# A minibinder on the sheet face of Aeropyrum Cas2

A tryptophan on a short helix, beside a sheet bearing valines and isoleucines, marked the binding site on the CRISPR-associated endoribonuclease Cas2 from Aeropyrum. An 81-residue minibinder was mutated against this site, and each mutant was compared with the working design, the best one up to that point. All structures and effects described here were computed predictions, untested by experiment.

Target sequence: MALRVVVVYDISDDGVRLRVARTLESWGLYRIQRSAFVGRMQRARMRDLARLLEGMIDPGTDTVHIIPLPSHEWERTLVLGTPWGERRVASAALLQG

Starting binder: SLKFKLKNMSPKQAAALIAAINAMRGIEQGMSEEQIEEIADYFFKKALEQYKNNGEFTIKPSDLEKFGLSFDEFKEFFEEP

Computed backbone of the complex, before any changes:
């Protein structure tokens, strides 16, 4: 089943950042923001993308999140590199107004 | 309104995710590239400011409805099935 997927990243090196962006485009994802891409892909393809990107980035300085939607899938986010903070997986705390 | 916090992401990454969700909804509704870019820029700037200042993002129905985006459908991205 194809999932809605968002890829957000923070990559220090300009050359690596450009290569990652071009790779995401070649996989059929659309850039919607400087460091954010969206599209649909099969769950297995998400894992393939993660393995590819892992070989391109510096895990000590870079972070990539490959996020399936909606939020109940976020526990299956594929996180590459060093996440900001202590936890490795994106999560949401819903606070209703 | 709907308030939420995204853990393990920098403020920039969290803002990019919020922008991406809303831009993707514009894409699915067949909006022009210019409208999609406007949506992405609006939500990125708004979310980044809020995450940097408060560590959380608040979205109101009016924020989405100005672009023709349903608030109820937006909430579904953050609710269990």
């Amino acid at each position: 089943m194809a999932l809605r997927v968002v890829v957000v990243y923070d990559i220090s090196d300009d050359g690596v950042r450009l290569r990652v962006a071009r790779t995401l485009e070649s996989w059929g994802l659309y850039r919607i923001q400087r460091s954010a891409f969206v599209g649909r892909m099969q769950r297995a393809r998400m894992r393939d993308l993660a393995r590819l990107l892992e070989g391109m980035i510096d895990p000590g300085t870079d972070t990539v999140h490959i996020i399936p939607l909606p939020s109940h899938e976020w526990e299956r986010t594929l996180v590459l590199g060093t996440p900001w903070g202590e936890r490795r997986v994106a999560s949401a705390a819903l606070l209703q107004g | 309104s709907l308030k939420f916090k995204l853990k393990n992401m920098s403020p920039k990454q969290a803002a990019a995710l919020i922008a991406a969700i809303n831009a993707m909804r514009g894409i699915e509704q067949g909006m022009s590239e210019e409208q999609i870019e406007e949506i992405a820029d609006y939500f990125f700037k708004k979310a980044l400011e809020q995450y940097k200042n408060n560590g959380e993002f608040t979205i109101k129905p009016s924020d989405l409805e100005k672009f023709g985006l349903s608030f109820d459908e937006f909430k579904e991205f953050f609710e269990e099935p």

## The sheet face and its rim

For the binder carrying M9E/L17A, predicted association was strongly disfavored relative to the starting design. The binder's loop residue Met9 had rested on target His65 and Ile67, and Leu17, in helix 1, on target Val6, Ile67 and Trp74. The mutant could not be placed reliably. Adding a charge and removing bulk both plausibly suited this largely nonpolar patch poorly, though their effects could not be separated.

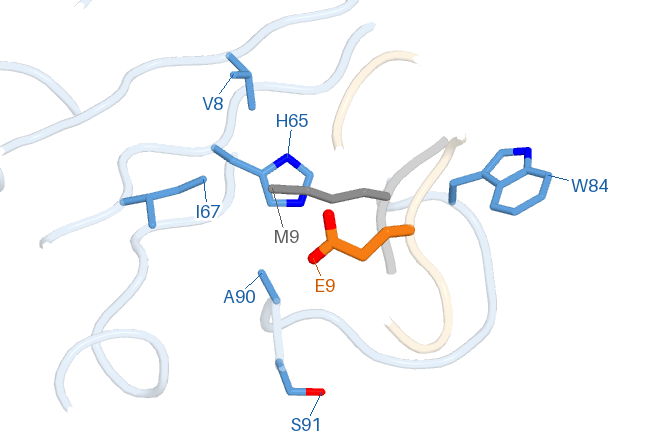
M9E overlaid on the earlier pose near target His65 and Ile67, with the old side chain gray, the new one orange and target residues blue. Throughout, dashed lines are the polar contacts of just the one model drawn; the discussion ignores those that don't recur across predictions.

Carrying K5Y/E28Y, the binder was predicted to be far weaker than the working design. Lys5, in binder strand 1, had only grazed target Ser91, Ala92 and Ala93, whereas Glu28, in helix 1, had formed salt bridges with target Arg4 and Arg40. No dependable pose emerged. Losing the charge pairing was a likely cause, although Tyr5 may have contributed.

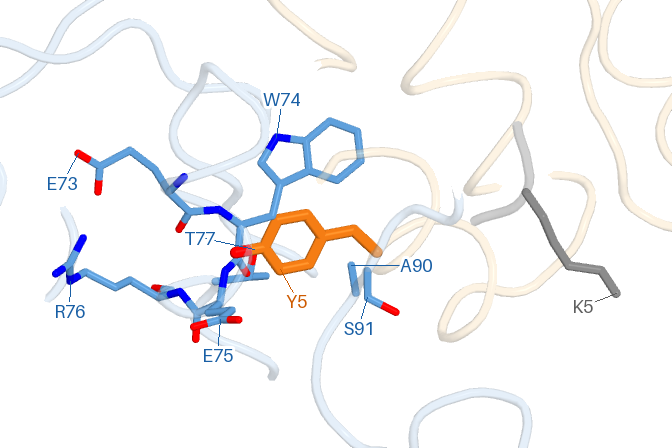
K5Y overlaid on the earlier pose, near target Trp74, Ala90 and Ser91.

With I27L, modelled binding held about steady. In binder helix 1, Ile27 had brushed target Ile32 and Val38, while leucine settled against target Tyr30, and binder Met24 reached target Leu69. These contacts brought no clear benefit, and Ile27 stayed.

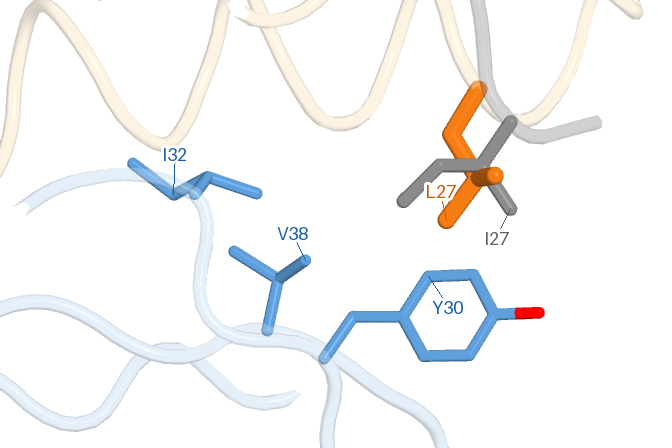
I27L beside target Tyr30, Ile32 and Val38.

With A20W/F78L present, the binder's hold was expected to loosen greatly. Ala20, in binder helix 1, had sat against target Val6 and Ile32. Phe78, in helix 4, had leaned on target Trp74 and made a backbone hydrogen bond to target Ser71. The mutant had no convincing placement. Tryptophan may have been too large to fit against the sheet, but the lost aromatic contact was another possible cause.

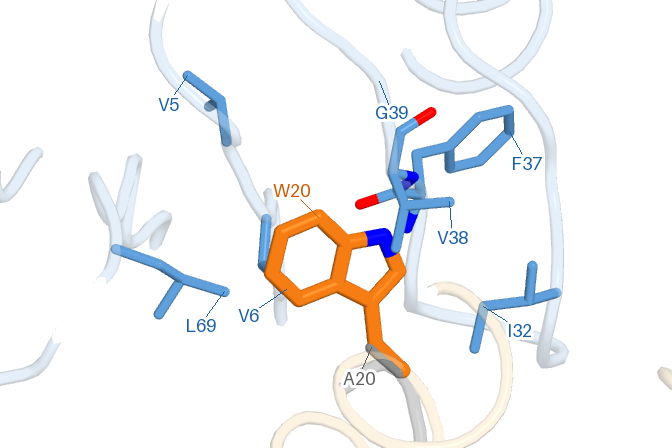
A20W overlaid on the earlier pose, near target Val6, Ile32 and Val38.

As a result of Q13M/E33R, predicted affinity was gained, and both mutations entered the working design. In binder helix 1, Gln13 had skimmed the sheet, whereas Met13 packed against target Val8 and His65, a reasonable setting for a flexible nonpolar chain. In helix 2, Glu33 had lacked a steady partner, while Arg33 lightly met target Tyr30. Binder Ile36 and Glu56 gained contacts with target Tyr30 and Leu95, respectively. Binder Asn8 lost its hydrogen bond to target His65, and binder Met9 left target His65 and Ile67. Neither mutation could be credited alone.

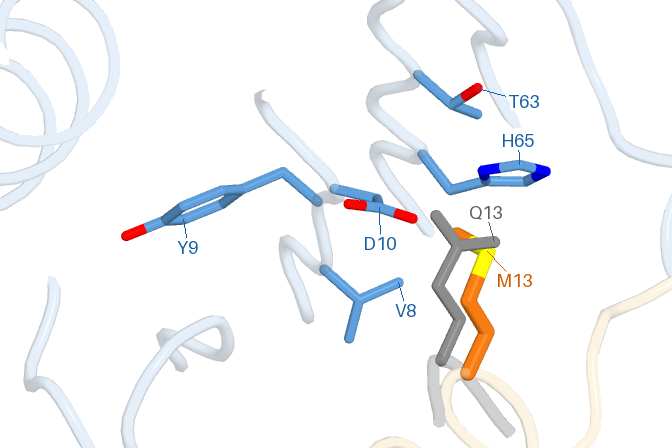
Q13M beside target Val8, Thr63 and His65.

Computed affinity after I27L, in this new background, stood about level with that of the working design. Binder Ile27 already lay against target Tyr30, and leucine did the same. The two similarly sized side chains appeared interchangeable, and isoleucine was retained.

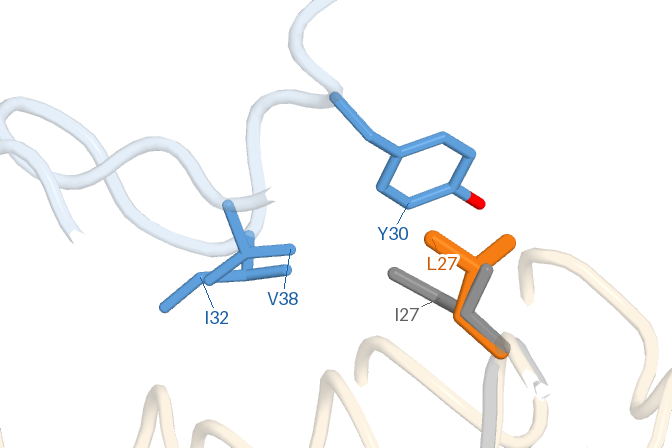
I27L with target Tyr30, Ile32 and Val38.

## Binder helices 1 and 2 across the sheet

For the binder carrying M24N, modelled association was disfavored relative to the working design. Met24, in helix 1, had spanned target Arg4, Val38 and Leu69, but asparagine kept only Val38. Binder strand 1 also lost backbone hydrogen bonds to target Ala93 and Leu95. A short polar amide probably covered this patch less well than methionine.

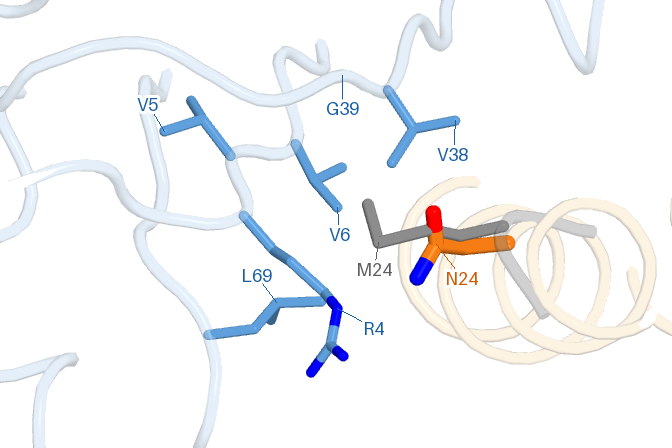
M24N near target Arg4, Val38 and Leu69.

Carrying F44G, the binder was predicted to be much weaker. The ring of Phe44, in helix 2, had lain against target Gln33, which glycine scarcely reached. Binder Ala40 gained a backbone hydrogen bond to that glutamine, but contacts with target Ser91, Leu94 and Leu95 fell away. Glycine removed packing surface and may also have destabilized the helix.

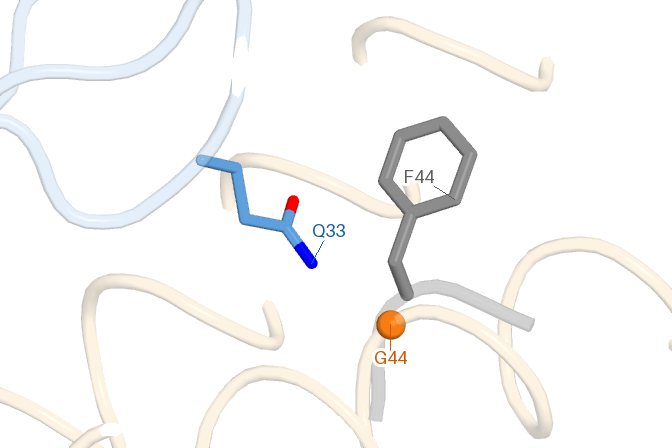
F44G beside target Gln33.

With A16V, predicted binding improved, and the mutation was carried forward. Ala16, in binder helix 1, had made only glancing contacts, whereas valine pressed against target Val8 and Ala36. Binder Met9, Met13 and Ala20 gained target Trp74, Ile67 and Val38, respectively, although the loop before helix 1 lost contacts with target Trp84, Val89 and Ala90. The modest extra bulk seemed to fill a nonpolar gap.

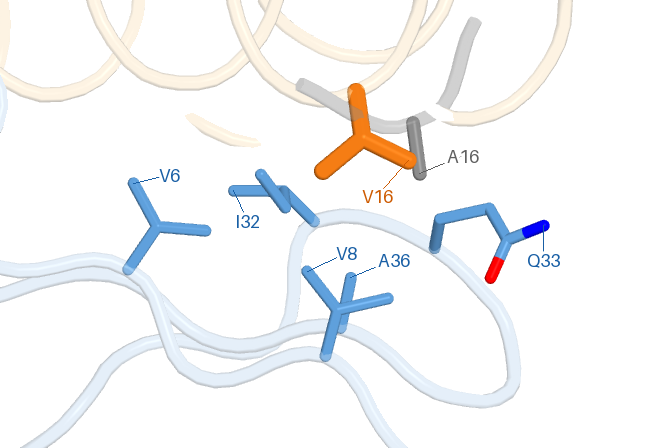
A16V among target Val8, Ile32, Gln33 and Ala36.

Once L17F was present, the binder's computed hold loosened sharply. In helix 1, phenylalanine contacted target Ile67 and Trp74 just as leucine had, so the partners alone did not explain the result. Binder Met13, however, lost target His65 and Ile67. The rigid ring may have crowded this neighbor, outweighing new contacts elsewhere with target Ala90 and Arg40.

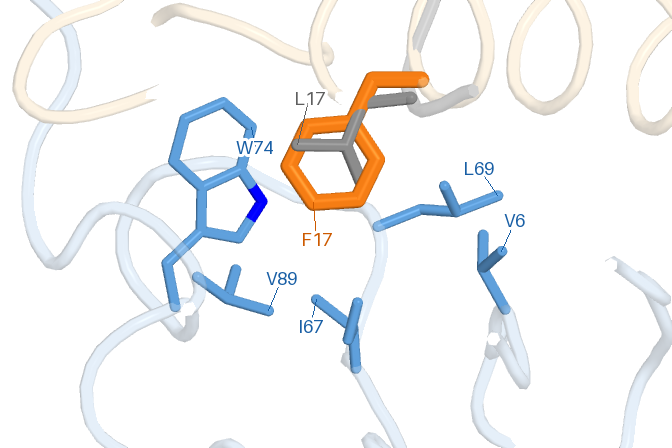
L17F near target Val6, Ile67 and Trp74.

As a result of M24N, now made alongside Val16, predicted affinity was lost. Binder Met24 had by then reached target Arg4, Val38, Gly39, Arg40 and Leu69, of which asparagine retained Val38 and Leu69. Binder Val16 and Ala20 also lost sheet contacts. The agreement between backgrounds suggested that methionine's reach and nonpolar character mattered.

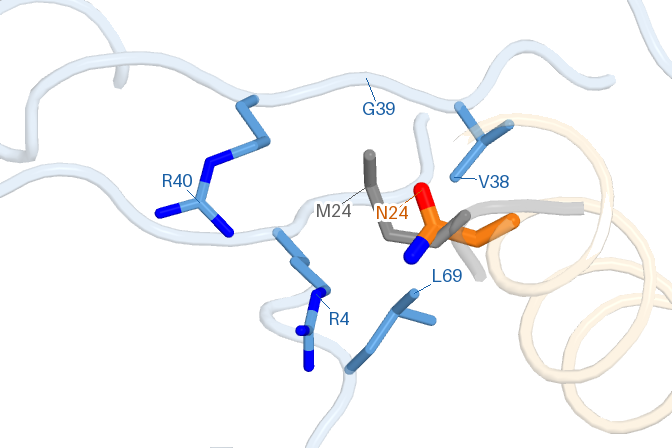
M24N with target Arg4, Val38, Gly39, Arg40 and Leu69.

## The Tyr30 edge and the Ser71 helix of the target

Modelled affinity after R33E/K75M stood below that of the working design. Arg33, in binder helix 2, had come to rest on target Tyr30, which glutamate hardly touched. In helix 4, Met75 found target Leu94, where lysine had had no steady partner, but binder Val16, Ala20 and Met24 each lost some sheet packing. Arginine often lies favorably against aromatic rings, which could explain the decline, though K75M was not excluded as a cause.

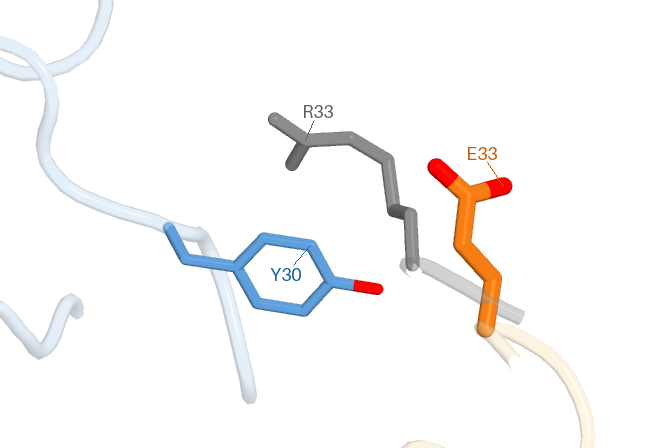
R33E beside target Tyr30.

For the binder carrying F77L/F78Y, computed association was heavily disfavored. In helix 4, Leu77 kept target Arg4 and the backbone-to-backbone hydrogen bond with target Ser71, but lost target Leu69 and a further hydrogen bond to the serine. Tyr78 kept target Trp74 and added target Ser71 and Leu95, while binder Glu79 lost its backbone hydrogen bond to target His72. The phenylalanine pair apparently fitted better despite the tyrosine's added contacts, but neither mutation was tested alone.

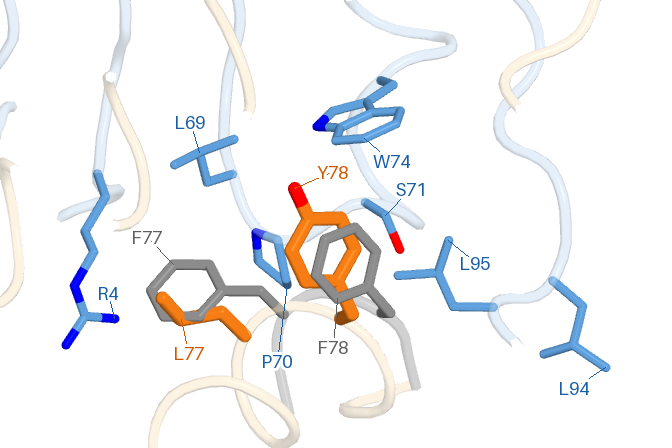
F77L/F78Y near target Arg4, Leu69, Ser71 and Trp74.

## The target's Gln33 edge, tail and Arg4 patch

Carrying K12R, the binder was predicted to be stronger, and it became the working design. Lys12, in helix 1, had only brushed target Gln33, while arginine formed a hydrogen bond with it. Binder Met9 regained target Ala90, and binder Glu28 lost packing against target Arg4 but was still salt-bridged to it. Arginine's longer reach and broad hydrogen-bonding group probably suited the glutamine amide.

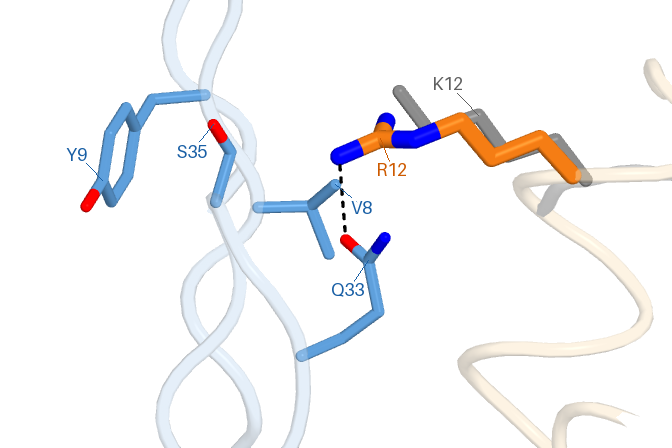
K12R near target Gln33 and Ser35.

With F4H, modelled binding deteriorated. Phe4, in binder strand 1, had grazed Leu94 in the target's tail, and histidine made no lasting contact. The pose shifted, with binder Lys5 meeting target Ser71 and binder Met9 leaving target Ala90. So faint an original contact explained little, and the phenylalanine may instead have supported the binder's own fold.

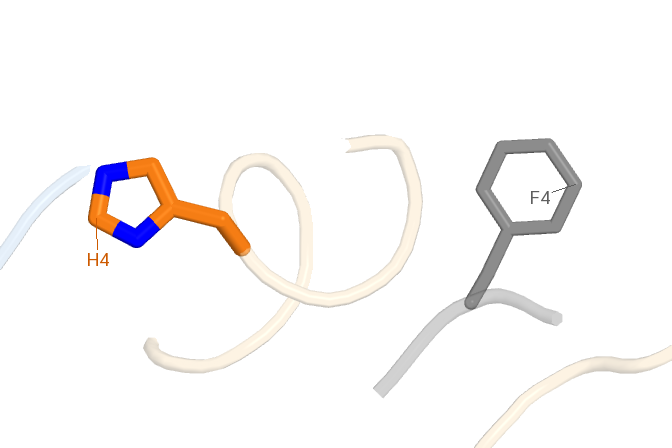
F4H with the old binder overlaid on the new pose and no target residue close enough to draw.

With M24F in place, the binder's hold was expected to slacken greatly. In helix 1, phenylalanine kept target Arg4, Val38 and Gly39 and added Val5, but lost Arg40 and Leu69. The binder shifted, losing the hydrogen bond from its Arg12 to target Gln33 and the contact of its Ala20 with target Val38. Taken with M24N, this suggested that the patch favored a long, flexible side chain, and that nonpolar bulk alone was insufficient.

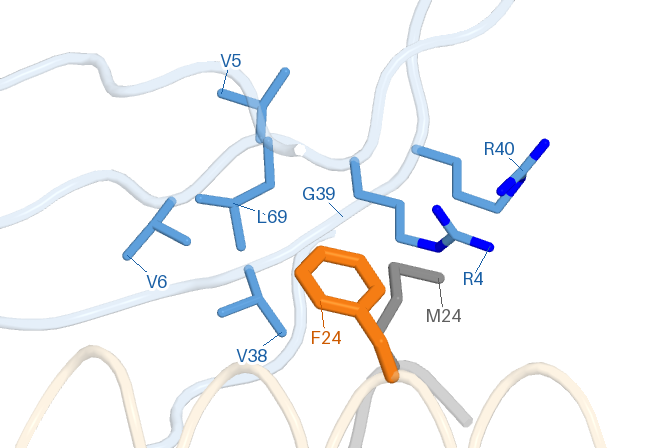
M24F among target Arg4, Val5, Val38, Arg40 and Leu69.

## The whole interface

The best design carried K12R/Q13M/A16V/E33R. It was predicted to bind far better than the starting binder, with a confidently modelled interface.

Final binder: SLKFKLKNMSPRMAAVLIAAINAMRGIEQGMSREQIEEIADYFFKKALEQYKNNGEFTIKPSDLEKFGLSFDEFKEFFEEP

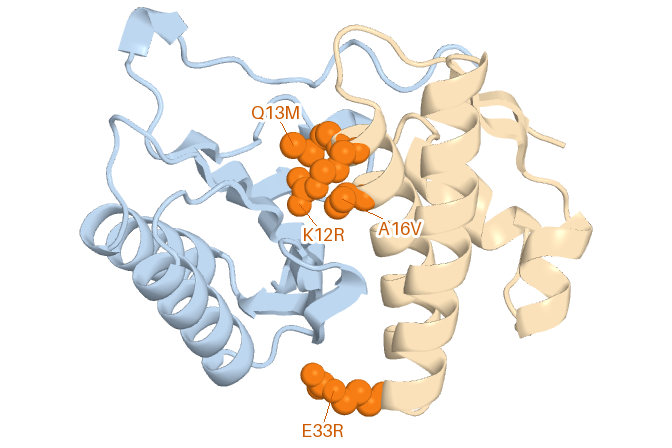
The final complex, with the target pale blue, the binder pale orange and side chains that differ from the start as orange spheres.

The predictions favored a helix laid across the target's sheet with closely sized nonpolar side chains. On the binder, these were Met13 over target Val8, His65 and Ile67, Val16 at target Ala36, Leu17 against target Ile67 and Trp74, small Ala20 over target Val6 and Val38, and flexible Met24 reaching target Arg4, Val38 and Leu69. Binder Phe44, Phe77 and Phe78 flanked this helix, covering target Gln33, Leu69 and Trp74, respectively.

At the rim, the models favored binder Arg12 hydrogen-bonded to target Gln33, and accepted either isoleucine or leucine at binder position 27 beside target Tyr30. An acidic binder residue at 28, paired with target Arg4, and arginine at 33 also appeared useful. Support for these two, as for positions 13, 20, 77 and 78, came only from paired mutations.

The predictions argued against phenylalanine at binder positions 17 or 24, asparagine at 24, glycine at 44 and histidine at 4. Less certainly, they also disfavored glutamate at 9, alanine at 17 and a bulky ring at 20.